Fitting an antibody to the strands and loops of a FeoA-like protein

A surface that mixes greasy side chains, charged groups and exposed backbone poses an awkward chemical problem: a binder must cover the nonpolar parts while replacing the hydrogen bonds that the polar parts make with water. Our target, a ferrous iron transporter FeoA-like domain-containing protein from Sphingomonadales, offers such a site. All structures and binding effects here come from computation, not measurement.

The target sequence is: MDSRSQVTSQTLDALATGLTASVAGIAPSAGPLTHRLIELGFDEGALVEVIHQAPLGDPIAVRVDGSVVALRRALANHVLLADPA

The starting antibody Fv is: VH: EVQLLESGGGLVQPGGSLRLSCAASGFTFSSSHMSWVRQAPGKGLEWVSSISPSGRSTYYADSVKGRFTISRDNSKNTLYLQMNSLRAEDTAVYYCARIPIVTAGGEPSKDVWGQGTTVTVSS VL: QAVLTQPASLSASPGASASLTCTLRSGISVGDYSIYWYQQKPGSPPQYLLRYLSDSSKQQGSGVPSRFSGSKDASANAGILLISGLQSEDEADYYCMILQSNIFVFGGGTKLTVL

Folding the sequences together gives this model.
Amino acid sequence: MDSRSQVTSQTLDALATGLTASVAGIAPSAGPLTHRLIELGFDEGALVEVIHQAPLGDPIAVRVDGSVVALRRALANHVLLADPA
Amino acid sequence: EVQLLESGGGLVQPGGSLRLSCAASGFTFSSSHMSWVRQAPGKGLEWVSSISPSGRSTYYADSVKGRFTISRDNSKNTLYLQMNSLRAEDTAVYYCARIPIVTAGGEPSKDVWGQGTTVTVSS
Amino acid sequence: QAVLTQPASLSASPGASASLTCTLRSGISVGDYSIYWYQQKPGSPPQYLLRYLSDSSKQQGSGVPSRFSGSKDASANAGILLISGLQSEDEADYYCMILQSNIFVFGGGTKLTVL
């Protein structure tokens, strides 16, 4: 299987502190959480940055849509990032 | 190698229209967040507009909202800026840019700017 | 009030250090933003230098000498670009930038002269 041809992106859970990425969308696994994640600002094209993480690595502090949101990694795992060049 | 090449600049009267193009090569254009940044003669950098990789989300500086439209054709690896209702203060060099953001490897993409195309709005 | 304020000019001697500031307006905190720095020489597009969020989260641009470094002064609400061991080739315009929401905001730029 050639995974290099898939648009399977990193999730926000995997984004390192201080890095900025573009949201590709919300994974289907979010189910009913989809609309809430969009309301927080995680819709397609949004630029997000992980600013900080708690000492145990969870939750993460994410700057999105002008606000900083504390986000559990289990939720961040539903936020797909745009595939890079 | 990664390259951006702007075209479509020129002399135009106030109220006129102009369409800029930016041809991209050497990277996966369809995965890149792309921007236009301008610089008036002797002045600093001003962000103008950005567009998401899919083209579905667009963002504009307040100074150009309602007059400029950013778009992209991913099949042609080309970014566009349609500029309508041009004003003297729109006179600038316009740069096409890919500003560093994260790639799949967890590293920011390399910053890439074109050489710019000059727009002059004058009677 | 401008979102980012930079002094218009700065002069320093070869071999010395220059400290370039980028002050955020009241109402937004430098601690919440990565500060991006760009260098621009006459007739050329800007070149990315580095990004600084914190000492544990920063990134040097490709090929940018280690004598360029970022920091912050929280009491001044400012990002700082430090250039040590100044060389004549460092004479250029320097811009800071932040991503505020989905828009990029540039400072007005500082012209660095190396005398």
């Amino acid at each position: 299987m050639d995974s290099r041809s898939q648009v399977t992106s990193q999730t926000l859970d995997a984004l390192a502190t201080g890095l900025t990425a573009s949201v590709a969308g919300i994974a289907p696994s979010a189910g009913p959480l989809t609309h809430r994640l969009i309301e927080l600002g995680f819709d397609e094209g949004a630029l997000v940055e992980v600013i900080h993480q708690a000492p145990l690595g969870d939750p993460i502090a994410v700057r999105v849509d002008g606000s900083v949101v504390a986000l559990r990694r289990a939720l961040a795992n539903h936020v797909l990032l745009a595939d890079p060049a | 190698e990664v390259q951006l090449l702007e075209s479509g600049g020129g002399l135009v009267q106030p109220g006129g229209s102009l369409r800029l193009s930016c041809a991209a090569s050497g990277f996966t254009f369809s995965s890149s967040h792309m921007s236009w940044v301008r610089q008036a003669p002797g002045k600093g950098l001003e962000w103008v507009s950005s567009i998401s990789p899919s083209g579905r989300s667009t963002y504009y500086a307040d100074s150009v909202k309602g007059r400029f439209t950013i778009s992209r054709d991913n099949s042609k690896n080309t970014l566009y800026l349609q500029m309508n209702s041009l004003r003297a203060e729109d006179t600038a060099v316009y740069y096409c840019a890919r500003i560093p953001i994260v790639t799949a490897g967890g590293e920011p993409s390399k910053d890439v700017w074109g050489q710019g195309t000059t727009v002059t709005v004058s009677s | 009030q401008a979102v980012l304020t930079q002094p218009a000019s700065l002069s320093a001697s070869p071999g010395a250090s220059a400290s370039l500031t980028c002050t955020l307006r009241s109402g937004i905190s430098v601690g919440d933003y990565s500060i991006y720095w760009y260098q621009q020489k006459p007739g050329s597009p800007p070149q990315y230098l580095l990004r600084y969020l914190s000492d544990s989260s920063k990134q040097q641009g490709s090929g940018v000498p280690s004598r360029f470094s970022g920091s912050k002064d929280a009491s001044a609400n400012a990002g700082i670009l430090l250039i040590s061991g100044l060389q004549s080739e460092d004479e250029a315009d320097y811009y800071c930038m932040i991503l505020q929401s989905n828009i990029f905001v540039f400072g007005g730029g500082t012209k660095l002269t190396v005398l």

H: and L: mark the antibody's heavy and light chains, and residues without a prefix belong to the target. Numbering is sequential along each chain.

In the starting model, H:His33, L:Leu99 and L:Phe104 gather around Leu47 on a target strand. H:Ser52, H:Ser54 and H:Ser57 hydrogen-bond to Glu44 in a loop, CDR-H3 lies against Thr20, and L:Tyr33 rests on Arg63. Each candidate is built from the best design so far and compared with it, and only improvements are carried forward.

True or false: H:His33Met, L:Gly31Tyr and L:Leu53Asn together would favor binding? False; predicted binding is far worse. Originally H:His33 touches Leu47, L:Leu53 touches Ile51, and L:Gly31 has no steady partner. Polar asparagine may be a poor neighbor for isoleucine, but the candidate cannot be placed reliably enough to tell.

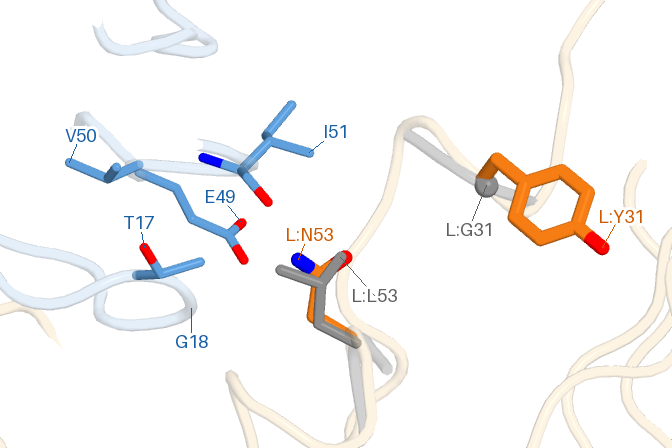
L:Leu53Asn and L:Gly31Tyr are overlaid on the earlier pose near Gly18, Glu49 and Ile51, with old side chains gray, new ones orange and target residues blue. Throughout, dashed lines are the polar contacts of just the one model drawn; a bond that most other predictions lack is treated as absent in the text.

Are H:Ser54Lys and L:Tyr33Trp likely to hurt the interaction? Yes, they are predicted to hurt it. They replace a hydroxyl bonded to Glu44 and enlarge the ring against Arg63. Lysine beside glutamate sounds attractive, but no dependable pose emerges to show a salt bridge.

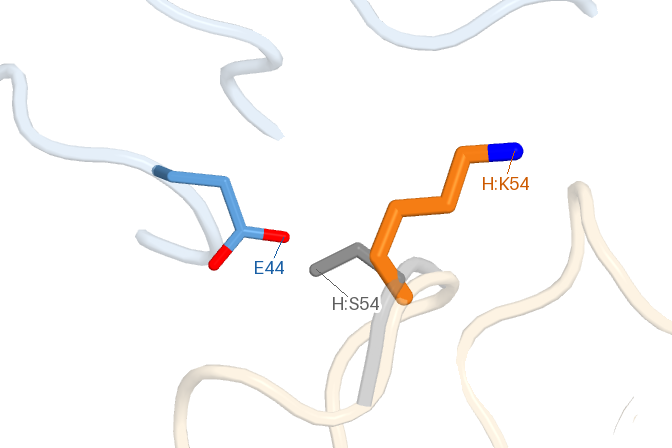
H:Ser54Lys is shown with Glu44.

Is binding worse or better with H:Glu107Lys and L:Ser29Asn? Better, the model predicts, and both are kept. Neither position, in CDR-H3 and CDR-L1 respectively, steadily touches the target before or after. Elsewhere, H:Pro53 gains contact with Ala82, and H:Pro100 replaces H:Ile101 against Thr20. Reversing a negative charge may suit this acid-rich site, though direct contacts do not explain the gain.

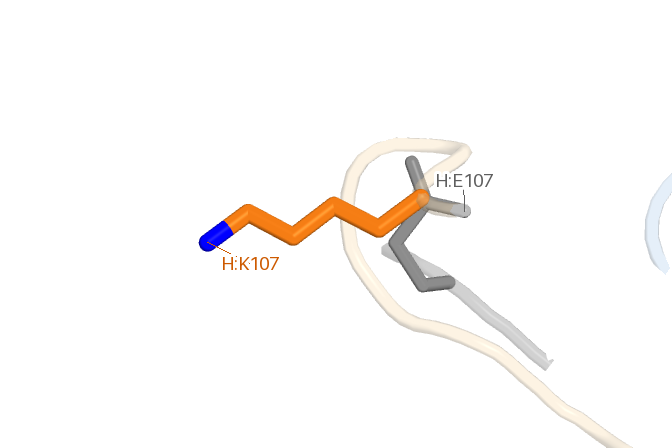
H:Glu107Lys is shown with no target residue close enough to draw.

True or false: H:His33Met with L:Asn102Tyr would improve on the best design so far? False; computed binding falls sharply, and the pose is uncertain. Both original residues meet Leu47, the histidine by packing and the asparagine by a hydrogen bond to its backbone. Tyrosine may be too long to reproduce that bond.

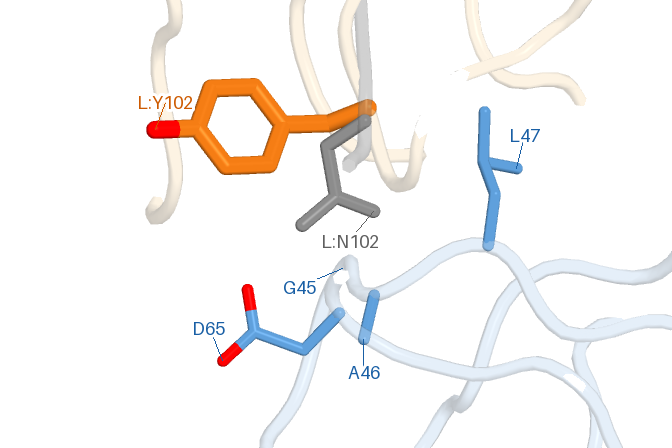
L:Asn102Tyr is overlaid on the earlier pose near Gly45, Leu47 and Asp65.

Would H:Ser52Gln and H:Val102Leu hurt the interaction? Yes, badly, according to the prediction. The serine bonds to Glu44, while the valine sits against Thr20, Ala21 and Pro84. Both replacements are longer, so crowding is plausible, although their new contacts are unresolved.

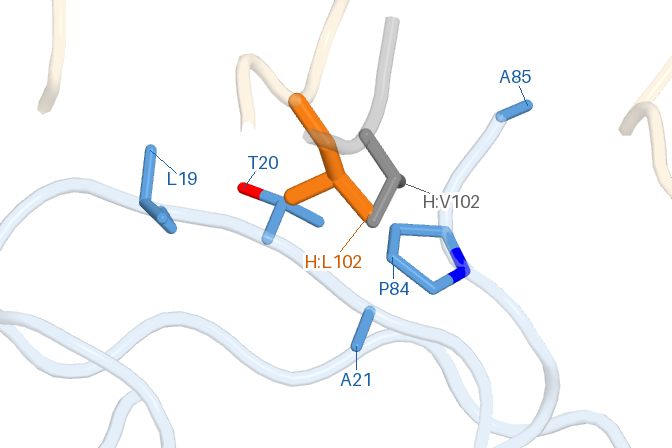
H:Val102Leu is shown with Thr20, Ala21 and Pro84.

Is binding worse or better with H:Tyr59Gly and L:Phe104Tyr? Much worse in the model, with no trustworthy pose. Glycine removes the side chain that bonds to the Gly45 backbone, and tyrosine adds a polar hydroxyl to a ring lying on Leu47. Either could be responsible.

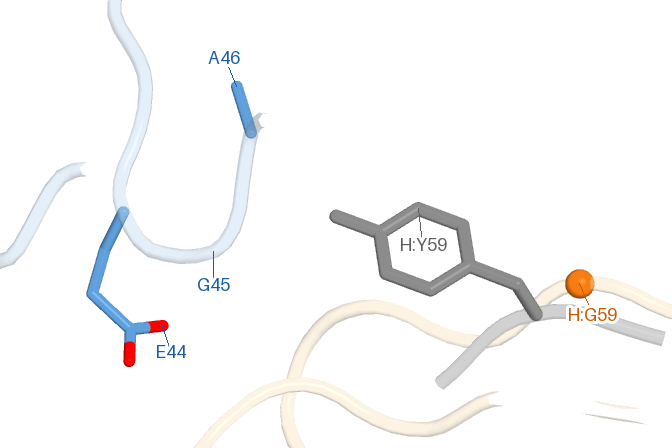
H:Tyr59Gly is shown with Glu44, Gly45 and Ala46.

True or false: H:Ser52Gln, L:Tyr33Gln and L:Asn102Trp would favor binding? False; they are predicted to disfavor it strongly. They alter the partners of Glu44, Arg63 and the Leu47 backbone all at once. The new arrangement is unclear, and the blame cannot be divided.

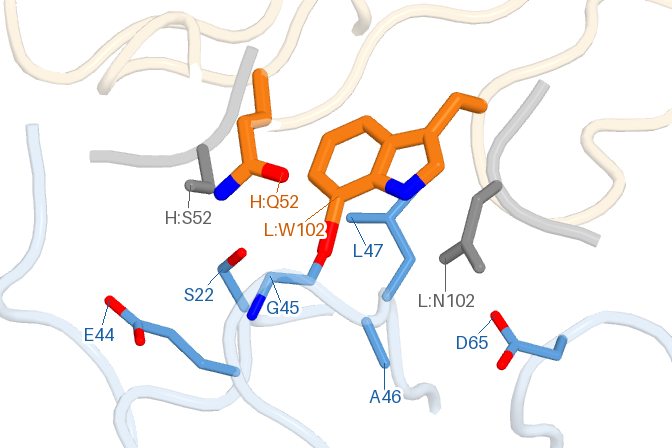
L:Asn102Trp and H:Ser52Gln are shown with Glu44, Gly45 and Leu47.

Are H:Tyr59Val and L:Tyr33Phe likely to do harm? Yes, predicted binding weakens. Phenylalanine still lies against Arg63, but valine loses the bond to the Gly45 backbone. Other losses include the bond from H:Ser57 to Glu44, which makes the CDR-H2 valine the likelier cause.

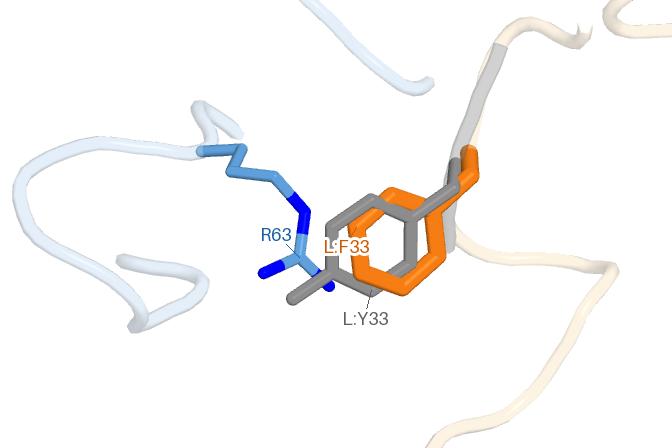
L:Tyr33Phe is shown with Arg63.

Is binding worse or better with H:His33Tyr and L:Leu99Ile? Better by prediction, so both carry forward. Each maintains contact with Leu47, and the isoleucine also reaches Thr20 while its backbone stays bonded to Arg63. Nearby, L:Asn102 gains a bond to the Gly45 backbone, L:Ser101 meets Asp65, and H:Val102 meets Leu19. The larger ring and altered branching may together fit more snugly around Leu47.

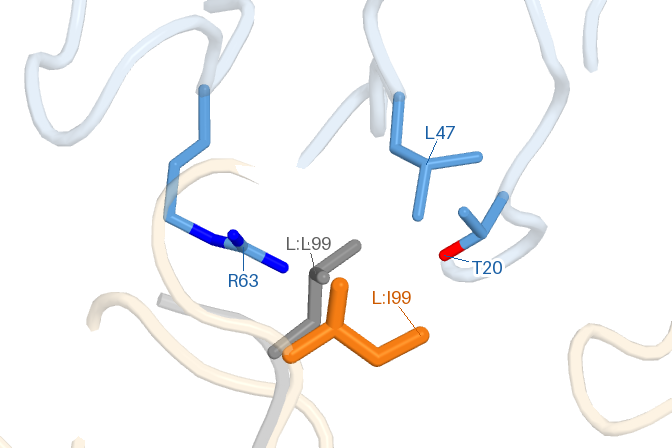
L:Leu99Ile is shown with Thr20, Leu47 and Arg63.

True or false: H:Phe27Ser with L:Ser101Glu would favor binding? False; expected binding is far poorer. The heavy-chain position has no steady contact in either form. L:Ser101 touches Asp65 and bonds to the Gly66 backbone, whereas glutamate merely leans on Gly66. Repulsion from Asp65 may contribute, and neighboring L:Asn102 loses its Gly45 bond and Leu47 packing.

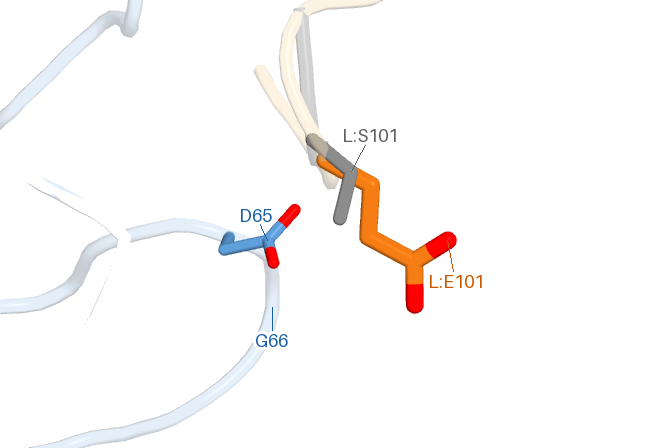
L:Ser101Glu is shown with Asp65 and Gly66.

Would H:Ser52His, H:Ser109Phe and L:Tyr33Met hurt the interaction? Yes, the predicted loss is large, and the antibody has no convincing placement. H:Ser109 has no steady contact to lose, so suspicion falls more naturally on replacing the small hydroxyl at Glu44 and the ring at Arg63.

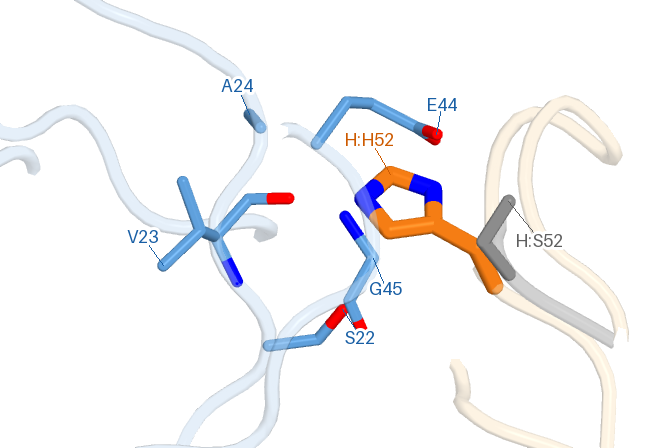
H:Ser52His is overlaid on the earlier pose near Ser22, Glu44 and Gly45.

Is binding worse or better with H:Ala104Arg and H:Gly105Ser? Far worse, as modelled. The original CDR-H3 residues only graze the target. Arginine engages Ile38 and forms a salt bridge with Asp43, while serine finds no steady partner. But the pose shifts, and H:Val102 loses its packing on Leu19 and Thr20. The new salt bridge apparently cannot repay that disruption.

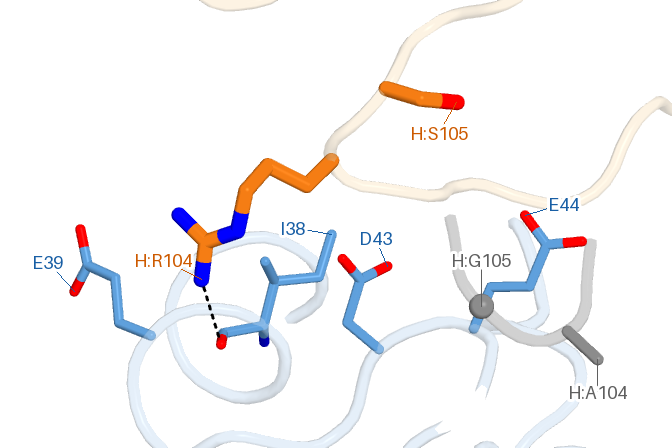
H:Ala104Arg and H:Gly105Ser appear near Ile38 and Asp43, with the old binder overlaid on the new pose.

True or false: H:Tyr33Val with H:Ile101Tyr would favor binding? False; predicted binding declines. Valine only brushes Ser22 and Leu47, giving up the ring's packing on Leu47, and L:Asn102 loses contacts with Gly45 and Leu47. H:Tyr101 skims Thr20 just as isoleucine does, offering no evident compensation.

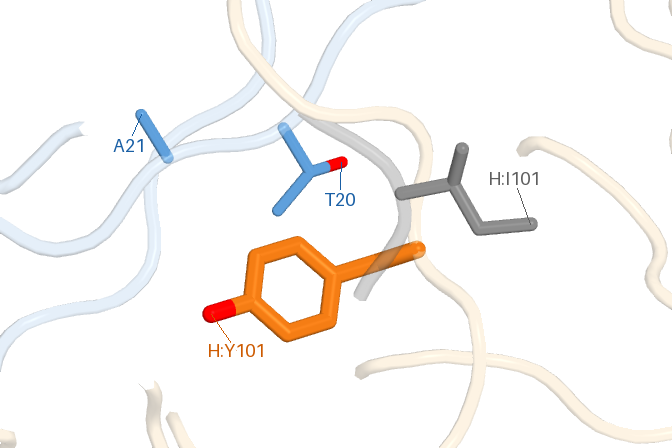
H:Ile101Tyr is shown with Thr20 and Ala21.

Are H:Thr28Ile and H:Ser52Asn likely to hurt? No, predicted binding stays about the same, and they are not adopted. Isoleucine grazes Ala85 as threonine does. Asparagine preserves the Glu44 bond and touches Gly45, suggesting that a short amide fits here. Glu44 also trades its side-chain bond with H:Ser57 for a salt bridge with H:Arg56.

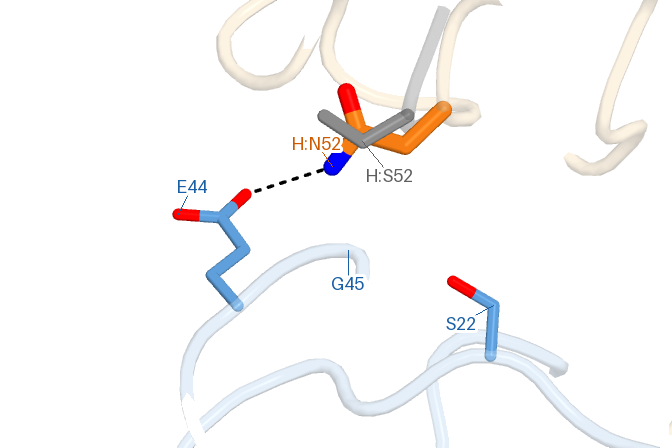
H:Ser52Asn is shown with Ser22, Glu44 and Gly45.

Is binding worse or better with H:Thr103Lys, H:Ser109Tyr and L:Arg51Ser? Better in the prediction, and all three are kept. Both CDR-H3 positions go from having no steady partner to resting on Pro84, whose nonpolar ring may suit tyrosine's face and lysine's hydrocarbon stem. The framework serine gives up arginine's contacts with Gly18, while L:Gln59 picks up Leu19. No single mutation can claim the gain.

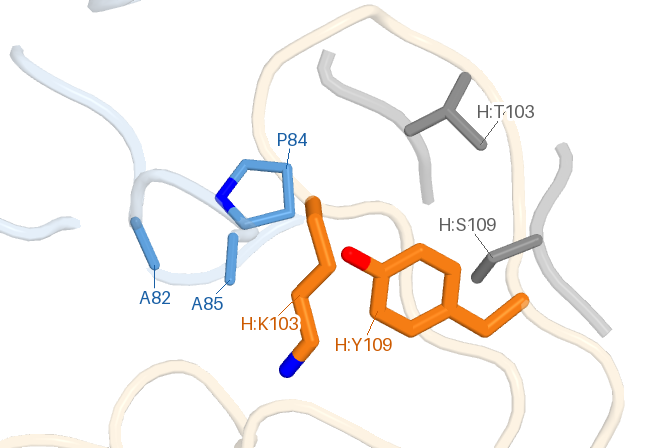
H:Thr103Lys and H:Ser109Tyr are shown with Ala82, Pro84 and Ala85.

True or false: H:Arg56Lys with H:Pro100Asn would favor binding? False; computed binding is essentially unaffected, and neither is kept. Lysine, like arginine, only brushes Glu44, and neither proline nor asparagine holds the target. L:Ile99 regains Thr20 as H:Lys103 loses Pro84, perhaps an even exchange.

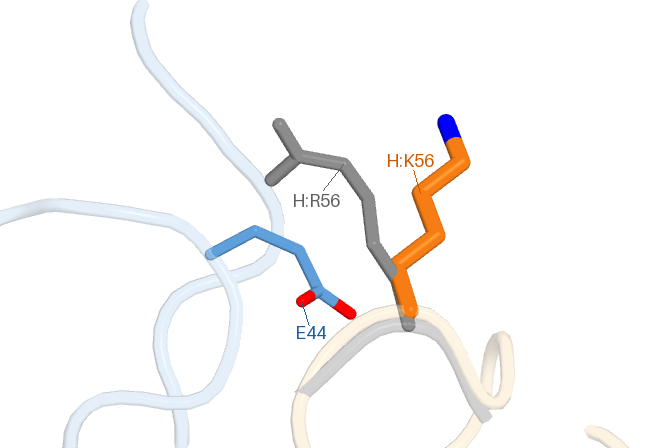
H:Arg56Lys is shown with Glu44.

The best design overall therefore carries H:His33Tyr, H:Thr103Lys, H:Glu107Lys, H:Ser109Tyr, L:Ser29Asn, L:Arg51Ser and L:Leu99Ile. It is predicted to bind far better than the start, with moderate confidence in the modelled interface.

Its sequence is: VH: EVQLLESGGGLVQPGGSLRLSCAASGFTFSSSYMSWVRQAPGKGLEWVSSISPSGRSTYYADSVKGRFTISRDNSKNTLYLQMNSLRAEDTAVYYCARIPIVKAGGKPYKDVWGQGTTVTVSS VL: QAVLTQPASLSASPGASASLTCTLRSGINVGDYSIYWYQQKPGSPPQYLLSYLSDSSKQQGSGVPSRFSGSKDASANAGILLISGLQSEDEADYYCMIIQSNIFVFGGGTKLTVL

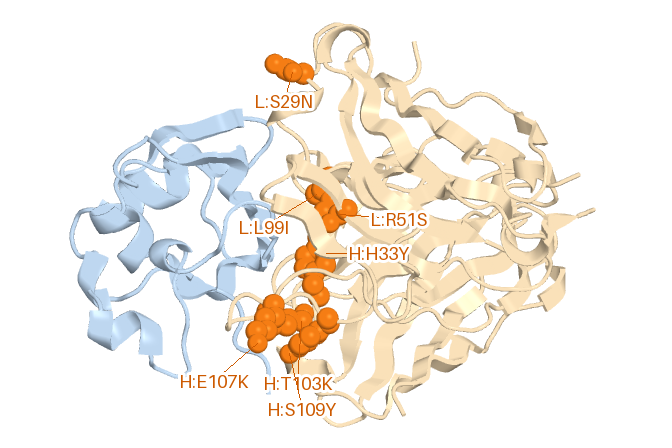
The final complex shows the target in pale blue and the binder in pale orange, with side chains that differ from the start as orange spheres.

What does this target want from a binder? The predictions favor aromatic and branched nonpolar side chains around Leu47, supplied by H:Tyr33, L:Ile99 and L:Phe104. They favor a CDR-H3 that holds H:Ile101 and H:Val102 along Leu19 to Ala21 and reaches Pro84 with H:Lys103 and H:Tyr109. Around that core, they prefer compact hydrogen-bonding groups: the CDR-H2 serines at Glu44, with asparagine tolerated in place of H:Ser52, and L:Ser101 and L:Asn102 on the target's backbone. H:Tyr59 at Gly45 and L:Tyr33 at Arg63 also look worth preserving.

Because the mutations come in groups, these preferences remain inferences. Still, the predictions argue against bulky replacements for those small polar residues, an acid beside Asp65, losing the heavy-chain ring at Leu47, and new charge pairs that come at the cost of CDR-H3's packing on Thr20.